# Exploring a minibinder's interface with an ArsR family regulator

The target is an ArsR family transcriptional regulator from Rhodobacterales.

Target sequence: MNATEGFLEGDIKAAAELMGMLASEARLQILCRLLDGERSVNDLARACGLSQPSMSQQLKRLKEAGLVVGRRDGQTIFYSVQSDAVAAVLATLHDLYCSRPESAASPARGAGIQAAPDRGAQAGEGAKT

Starting minibinder sequence: MSAKELARVFEIFLDAAEEYVRRKKRRTRKDERALQGMREIIARLQGLGDVSKEEALELMERMAEYMRQLA

Structure prediction before any mutation:
Amino acid sequence: MNATEGFLEGDIKAAAELMGMLASEARLQILCRLLDGERSVNDLARACGLSQPSMSQQLKRLKEAGLVVGRRDGQTIFYSVQSDAVAAVLATLHDLYCSRPESAASPARGAGIQAAPDRGAQAGEGAKT
Amino acid sequence: MSAKELARVFEIFLDAAEEYVRRKKRRTRKDERALQGMREIIARLQGLGDVSKEEALELMERMAEYMRQLA
């Protein structure tokens, strides 16, 4: 994955800050919703079930940590992930906190055996007793 | 969530930490302990199938703590 090449570039302080920010379910859910494009504060608050003041606080912390950037458009601020490297990390964490309906596993119910990418086949296909 | 996927993320950060220490002219015992701690977390994850959300968050914070020791 070339998107993470040169990621952090030995900036260990930035790496530590990034990992600390990712250690929050709320922040991961916010970042997950930014994977495919910019979102306004209002949209993010609604999607994540947080109040607008709480969402604004989280986005401000994420911006200060270098994870997102804000772009003002009139009265609205849109946030997006700061870099392709951040996006690549978030994509890998996707299943942890981003239960998107179309996430990865939509066609994974195939008969094939996949040790790593086929989460549907190994996720206990309704093995109820 | 898949412990292997979490380990893959941690490997990205371990790679950065190892590069940081490799560029130092003198490695300290503190550096070695931090890198070893990160490696142990990754090795543990590779021996698991899944981790809980709470466990993943705890391990992320521990990774951050190790990296802060390097800074």
């Amino acid at each position: 994955m070339n998107a993470t090449e040169g990621f952090l570039e030995g900036d260990i302080k930035a790496a530590a800050e990034l990992m600390g920010m990712l250690a929050s379910e709320a922040r991961l859910q916010i970042l997950c919703r930014l994977l495919d494009g910019e979102r306004s504060v209002n949209d993010l608050a609604r999607a994540c079930g947080l109040s607008q003041p709480s969402m604004s606080q989280q986005l401000k912390r994420l911006k200060e940590a270098g994870l997102v950037v804000g772009r003002r458009d009139g009265q609205t601020i849109f946030y997006s992930v700061q870099s392709d490297a951040v996006a690549a990390v978030l994509a890998t964490l996707h299943d942890l906190y981003c239960s998107r309906p179309e996430s990865a596993a939509s066609p994974a119910r195939g008969a094939g055996i996949q040790a790593a990418p086929d989460r549907g086949a190994q996720a206990g296909e309704g093995a109820k007793t | 969530m898949s412990a292997k996927e979490l380990a893959r993320v941690f490997e990205i950060f371990l790679d950065a930490a190892e590069e940081y220490v490799r560029r130092k002219k003198r490695r300290t015992r503190k550096d070695e302990r931090a890198l070893q701690g990160m490696r142990e977390i990754i090795a543990r994850l590779q021996g698991l199938g899944d981790v809980s959300k709470e466990e993943a968050l705890e391990l992320m914070e521990r990774m951050a703590e190790y990296m802060r020791q390097l800074a």

The structures and outcomes described here are computed predictions, and none has been checked by experiment.

## The binder's first and third helices

Might the variant with E5L and L70F be expected to bind the target more poorly? Yes, poorer binding is expected. L5 removes a negative charge near target D95 and rests on target L96, while F70 meets target I12 just as leucine does. Binder M67, however, loses touch with target M19. Either substitution could be responsible. The starting design remains the template, the best design so far and the basis for the next variant.

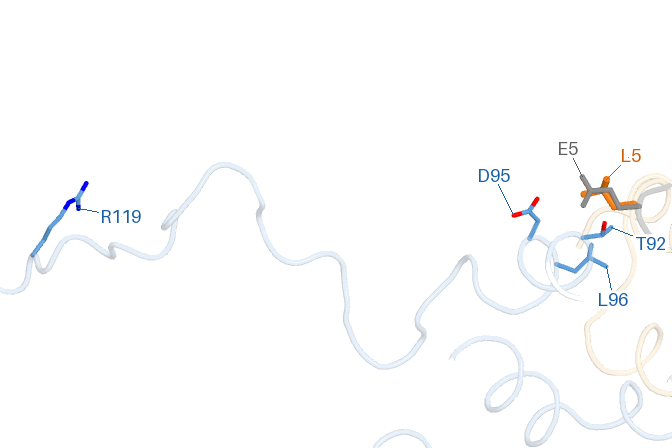
E5L near target T92, D95 and L96, with the old side chain gray, the new one orange and target residues blue. The close-ups each come from a single predicted structure, whose polar contacts are dashed; the text follows the consensus of the predictions, so the two can differ.

Could Y20M with E61I give the binder a tighter hold? No, a far looser hold is predicted. In the template, Y20 lies against target G10 and I12, and E61 only grazes target G20 and A23. The variant cannot be placed reliably on the target, so there are no new contacts to explain the loss.

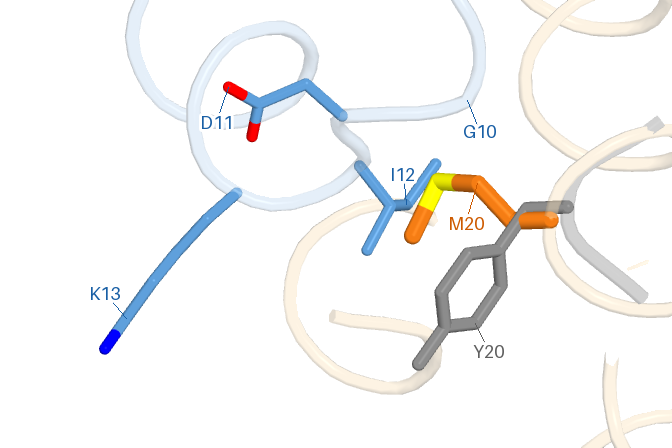
Y20M laid onto the earlier design's pose, beside target G10, D11, I12 and K13.

What does M60R do to how well the binder recognises the target? Predicted recognition suffers greatly. Binder M60 sits among target M19, L22, A23, L28 and L93, and with arginine there, no dependable binding arrangement emerges. The likely problem is burying a charge in a hydrophobic pocket that offers it no partner.

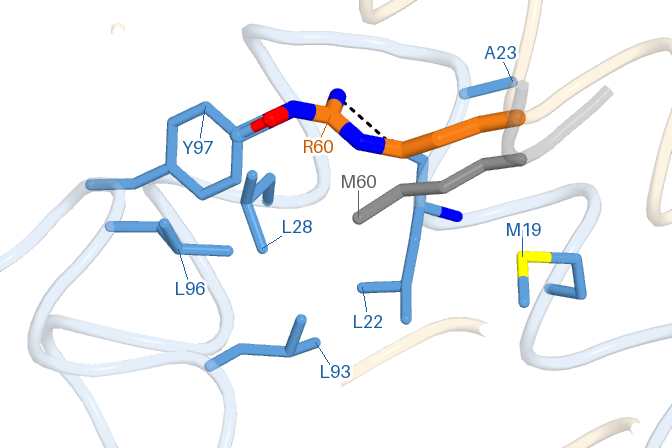
M60R among target M19, L22, A23, L28 and L93.

Might Y20H be expected to weaken binding? No, predicted binding is similar, and the template keeps tyrosine. The smaller ring gives up target G10 but still leans on target I12, suggesting that the glycine contact adds little.

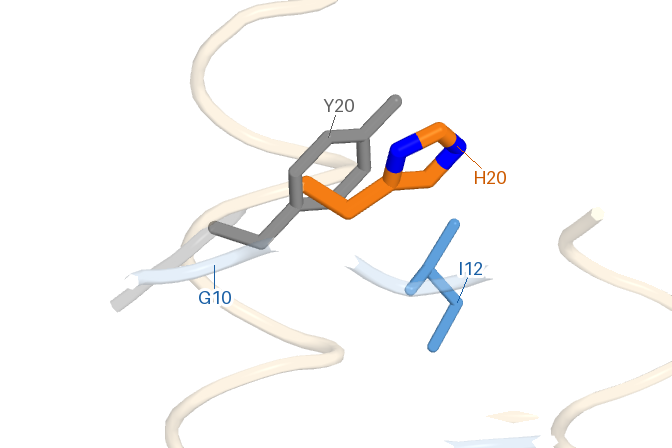
Y20H beside target G10 and I12.

Could E5K with M67L tighten the hold? Yes, a tighter hold is predicted, and this variant becomes the template. K5 replaces a close approach of like charges with a salt bridge to target D95, and also touches target T92. L67 keeps methionine's contacts with target A15, A16 and M19, though not I12. The charge reversal is the more obvious explanation, but neither substitution is tested alone.

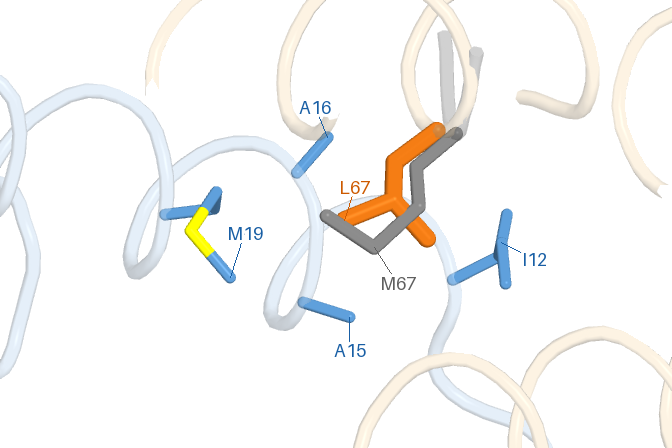
M67L against target I12, A15, A16 and M19.

## Around target L8, I12 and M19

How do A16L and M60F together affect recognition? It is predicted to suffer. L16 touches target L8, as alanine does. F60 keeps this template's contacts with target M19, L22 and A23 and adds L93 and Y97, but binder K53 and A56 both lose target L96. Gains at one position may come at a cost to its neighbours.

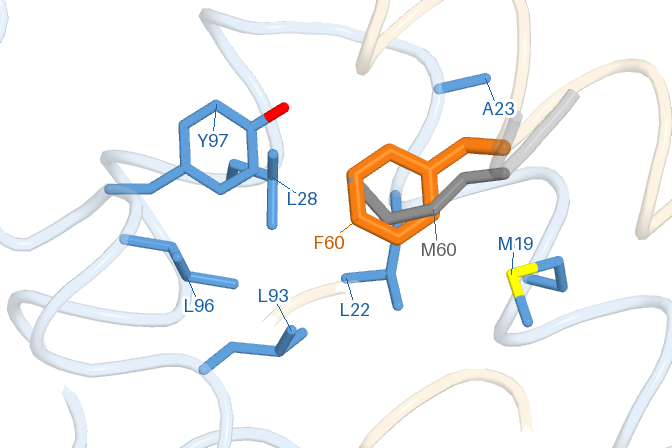
M60F with target M19, L22, A23, L93, L96 and Y97.

Might A16L alone be expected to bind more poorly? Yes, poorer binding is expected, so alanine stays. Position 16 trades target L8 for target I12, and the binder's own I12 loses target T4. Leucine may be too bulky to sit here without shifting the helix, which could also account for some of the previous loss.

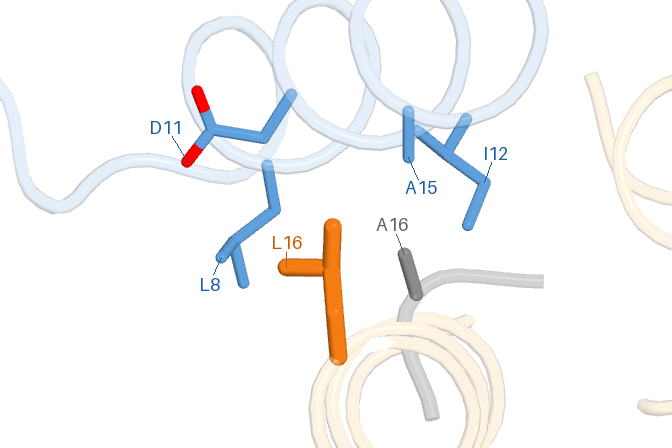
A16L near target L8, D11, I12 and A15.

Could Y20H with M60F give a tighter hold? No, the modelled hold is looser, and neither is kept. H20 retains target I12, and F60 again reaches target L93 and Y97. Binder K53 moves from target L96 to Y97, while binder I12 loses target T4. Since Y20H is about neutral in the starting design, the phenyl ring may fit this template awkwardly, though the pair does not prove it.

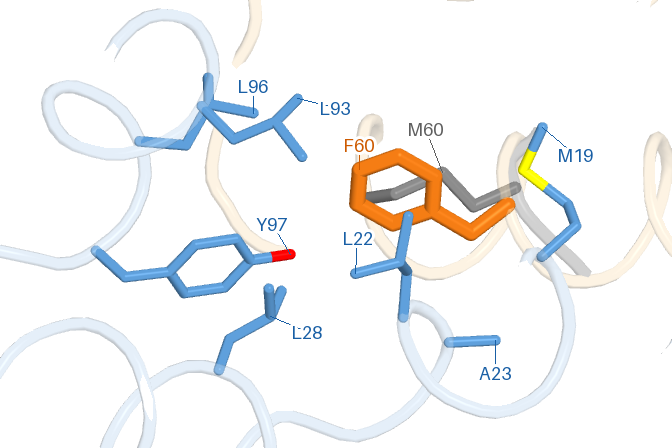
M60F, made alongside Y20H, with target M19, L22, A23, L93 and Y97.

What effect does A64M have on recognition? Predicted recognition suffers. Methionine keeps alanine's contact with target M19 and adds G20, but binder A71 comes away from target K13. The longer side chain may nudge the end of the helix off the target, and the template keeps A64.

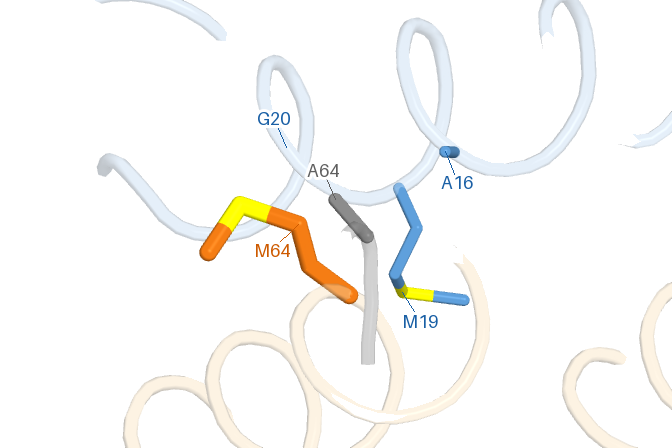
A64M beside target A16, M19 and G20.

## The target's V89 to Y97 helix and the adjoining pocket

Might the variant with I12P and A56M be expected to bind more poorly? No, it is predicted to bind better, and both substitutions enter the template. Binder position 12 switches from target T4 to V89, and position 56 from target L96 to Y97, while binder K5 and L6 pick up target L96. Proline usually disturbs a helix, so a small bend might help here, or the gain might come from methionine's reach to the tyrosine ring. Their contributions cannot be separated.

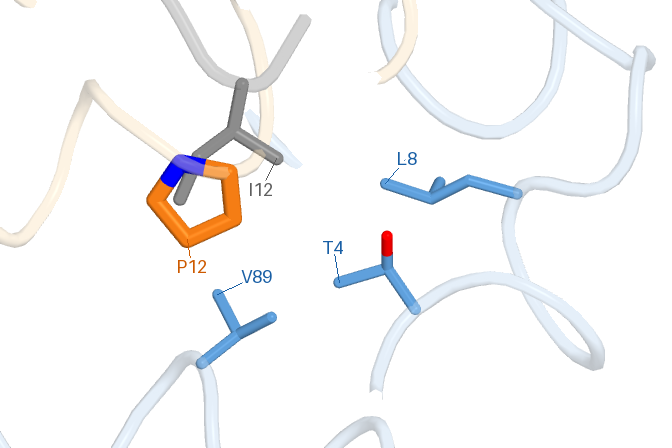
I12P near target T4, L8 and V89.

Could M60F alone give this template a tighter hold? Yes, a tighter hold is predicted, and F60 is carried forward. The ring keeps methionine's contacts with target M19, L22 and A23 and adds L28 and L93, with nothing lost elsewhere. In the earlier pairs it meets target Y97 and misses L28. Perhaps binder M56, now against that tyrosine, steers the ring into the pocket, although the absence of A16L and Y20H may matter too.

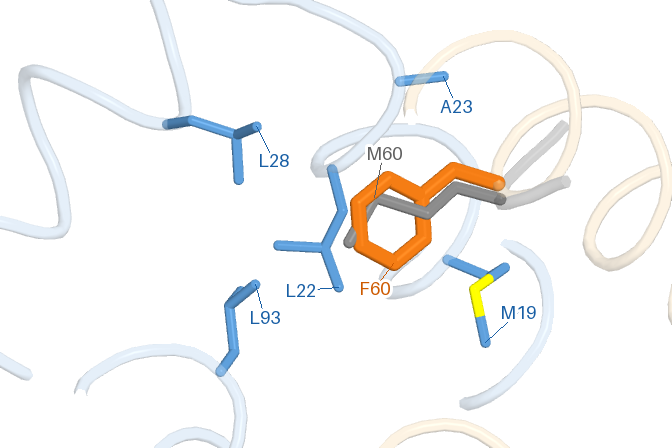
M60F among target M19, L22, A23, L28 and L93.

How does L57F change recognition of the target? It looks essentially the same in the prediction, so leucine stays. Both side chains lie along target A23, S24 and E25, and phenylalanine also reaches L28. With binder F60 already touching that leucine, a second ring may have little to add.

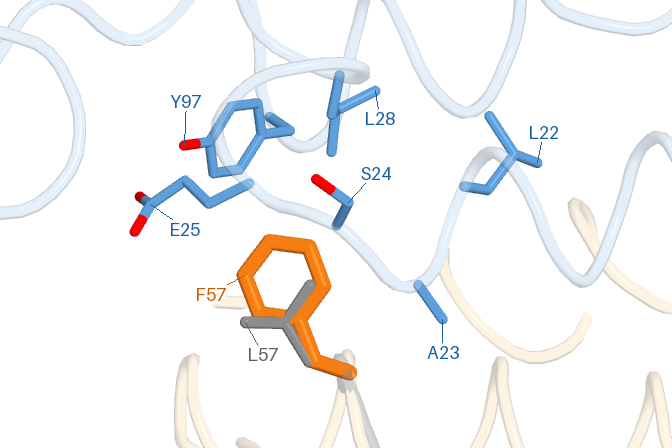
L57F along target A23, S24, E25 and L28.

## The face of the binder's first helix

Might F13M with R68G be expected to bind more poorly? Yes, far poorer binding is expected. Binder F13 nestles among target L8, A15, L18, M19 and V89, whereas methionine reaches only L8 and M19. Binder L67 also loses target M19. Position 68 merely brushes target A16 either way, which points to the missing ring, though glycine could also destabilise the third helix.

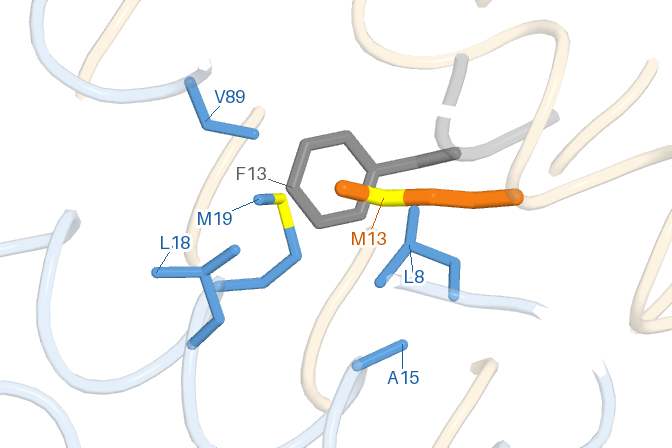
F13M among target L8, A15, L18, M19 and V89.

Could Y20L tighten the binder's hold? No, the predicted hold stays similar, and the template is unchanged. Leucine covers target I12 as tyrosine does, and new contacts from binder A16 and E19 to target E9 bring no clear gain. Position 20 does not seem to need an aromatic ring.

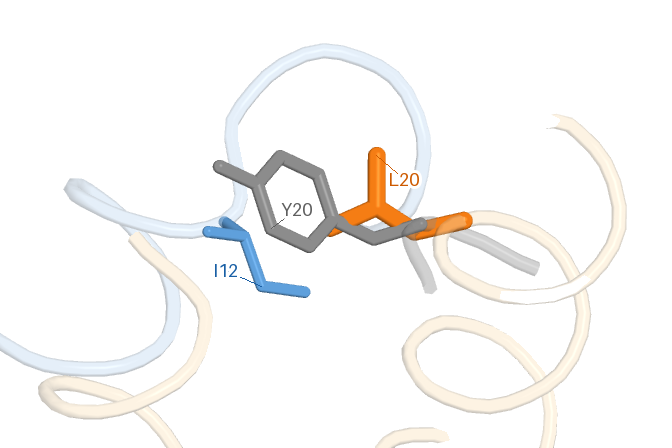
Y20L beside target I12.

What does V9N mean for recognition? Predicted recognition suffers badly. Valine sits against target T92 and L93, while asparagine shifts to L93 and L96. Binder F60 also loses target L93, and binder K53 loses target Y97. A polar amide probably pays to shed its water on this largely nonpolar surface, and asparagine is a poor helix former as well.

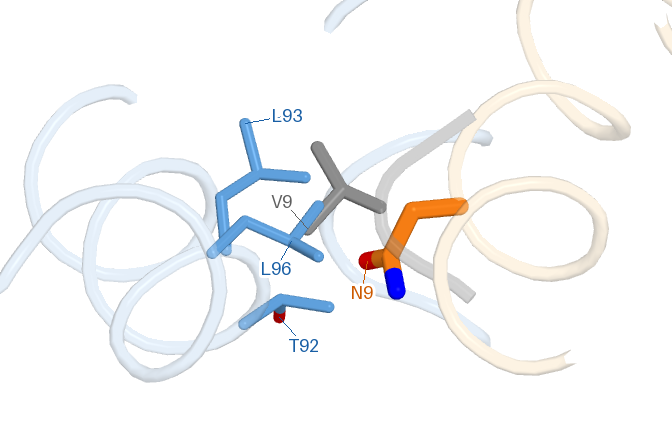
V9N near target T92, L93 and L96.

Might the variant with R8Y and A17L be expected to bind more poorly? Yes, much poorer binding is expected. R8 rests on target T92, but tyrosine finds no lasting partner. L17 presses against target I12, which alanine hardly reaches. Meanwhile, binder F13 leaves target L18 and M19 and gains F7, and binder V9 loses target L93. Either substitution could be displacing the first helix.

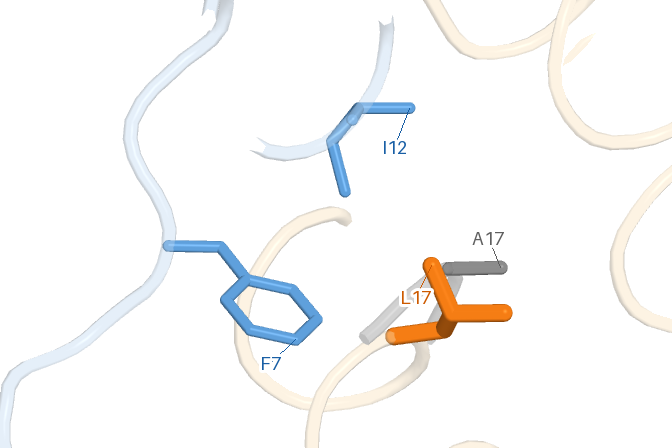
A17L near target F7 and I12.

Could F13A with Y20Q give a tighter hold? No, the computed hold is far looser. Q20 still touches target I12, but A13 only skims target L8 and M19, leaving the phenylalanine's site largely empty. Binder M63 and L67 lose target M19 too. Position 13 is never changed alone, yet both variants that remove its ring fare very poorly, suggesting that it anchors the helix.

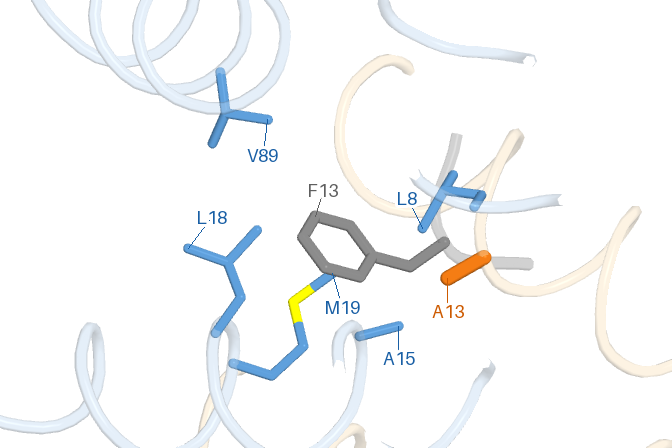
F13A among target L8, A15, L18, M19 and V89.

## Around target L93

How do L6F and V9K together affect recognition? It is predicted to suffer greatly. F6 stays on target L96, like the leucine it replaces. K9 forms a salt bridge with target D95 and a hydrogen bond to the backbone of target T92, but gives up valine's contact with target L93. Binder F60 loses that leucine too, as it does with V9N. The new polar bonds apparently cannot make up for disturbed hydrophobic packing, though F6 may share the blame.

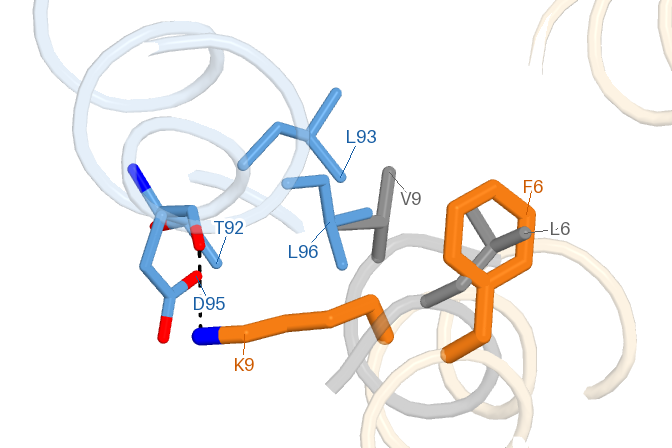
V9K and L6F beside target T92, L93, D95 and L96.

Might the F60E variant be expected to bind more poorly? Yes, far poorer binding is expected, and phenylalanine stays. Glutamate still touches target M19, L22 and A23 but falls short of L28 and L93. Taken with M60R, this suggests that the pocket tolerates neither sign of charge.

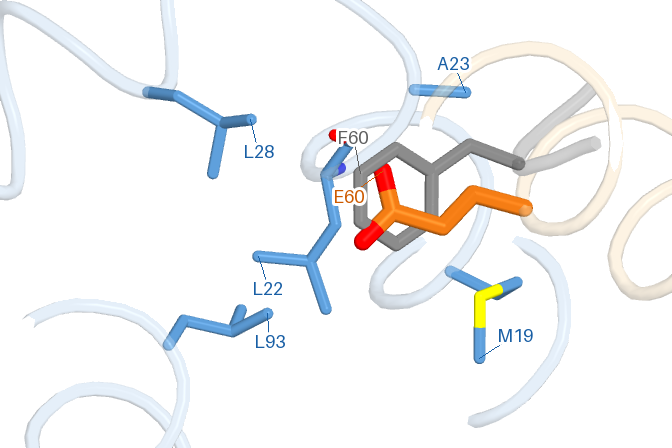
F60E among target M19, L22, A23, L28 and L93.

## The interface as a whole

The best design carries E5K, I12P, A56M, M60F and M67L. It is predicted to bind far better than the starting design, and its interface is modelled with confidence.

Final sequence: MSAKKLARVFEPFLDAAEEYVRRKKRRTRKDERALQGMREIIARLQGLGDVSKEEMLELFERMAEYLRQLA

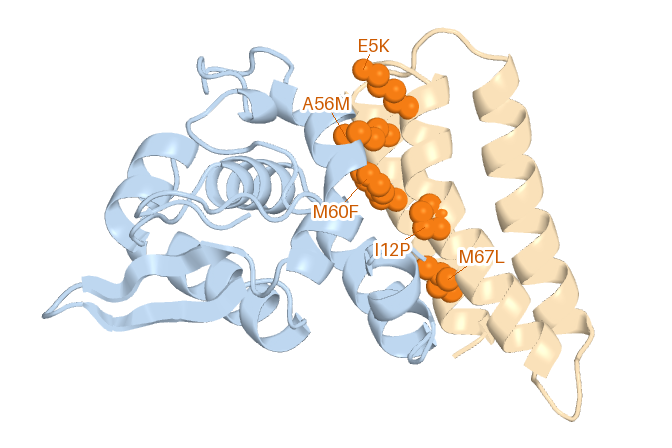
The whole final complex, with the target pale blue, the binder pale orange and side chains that differ from the start as orange spheres.

The predictions favor a hydrophobic interface built on three binder positions: phenylalanine at 13 against target L8, A15, L18, M19 and V89; phenylalanine at 60 in the pocket of target M19, L22, A23, L28 and L93; and a compact nonpolar valine at 9 against target T92 and L93. The benefit of F60 appears only in the template that already has P12 near target V89 and M56 on target Y97.

Around this core, they favor lysine at binder position 5, opposite target D95, together with leucine at 67 on target M19. Binder position 57 accepts leucine or phenylalanine, and position 20 accepts tyrosine, histidine or leucine, with little predicted difference.

The changes to avoid are a charge at binder position 60, a polar residue at 9, extra bulk in place of the alanines at 16 and 64 (and possibly 17), and probably any loss of the ring at 13. In these models, new contacts at the edges are a poor trade for disturbed packing against target M19 and L93.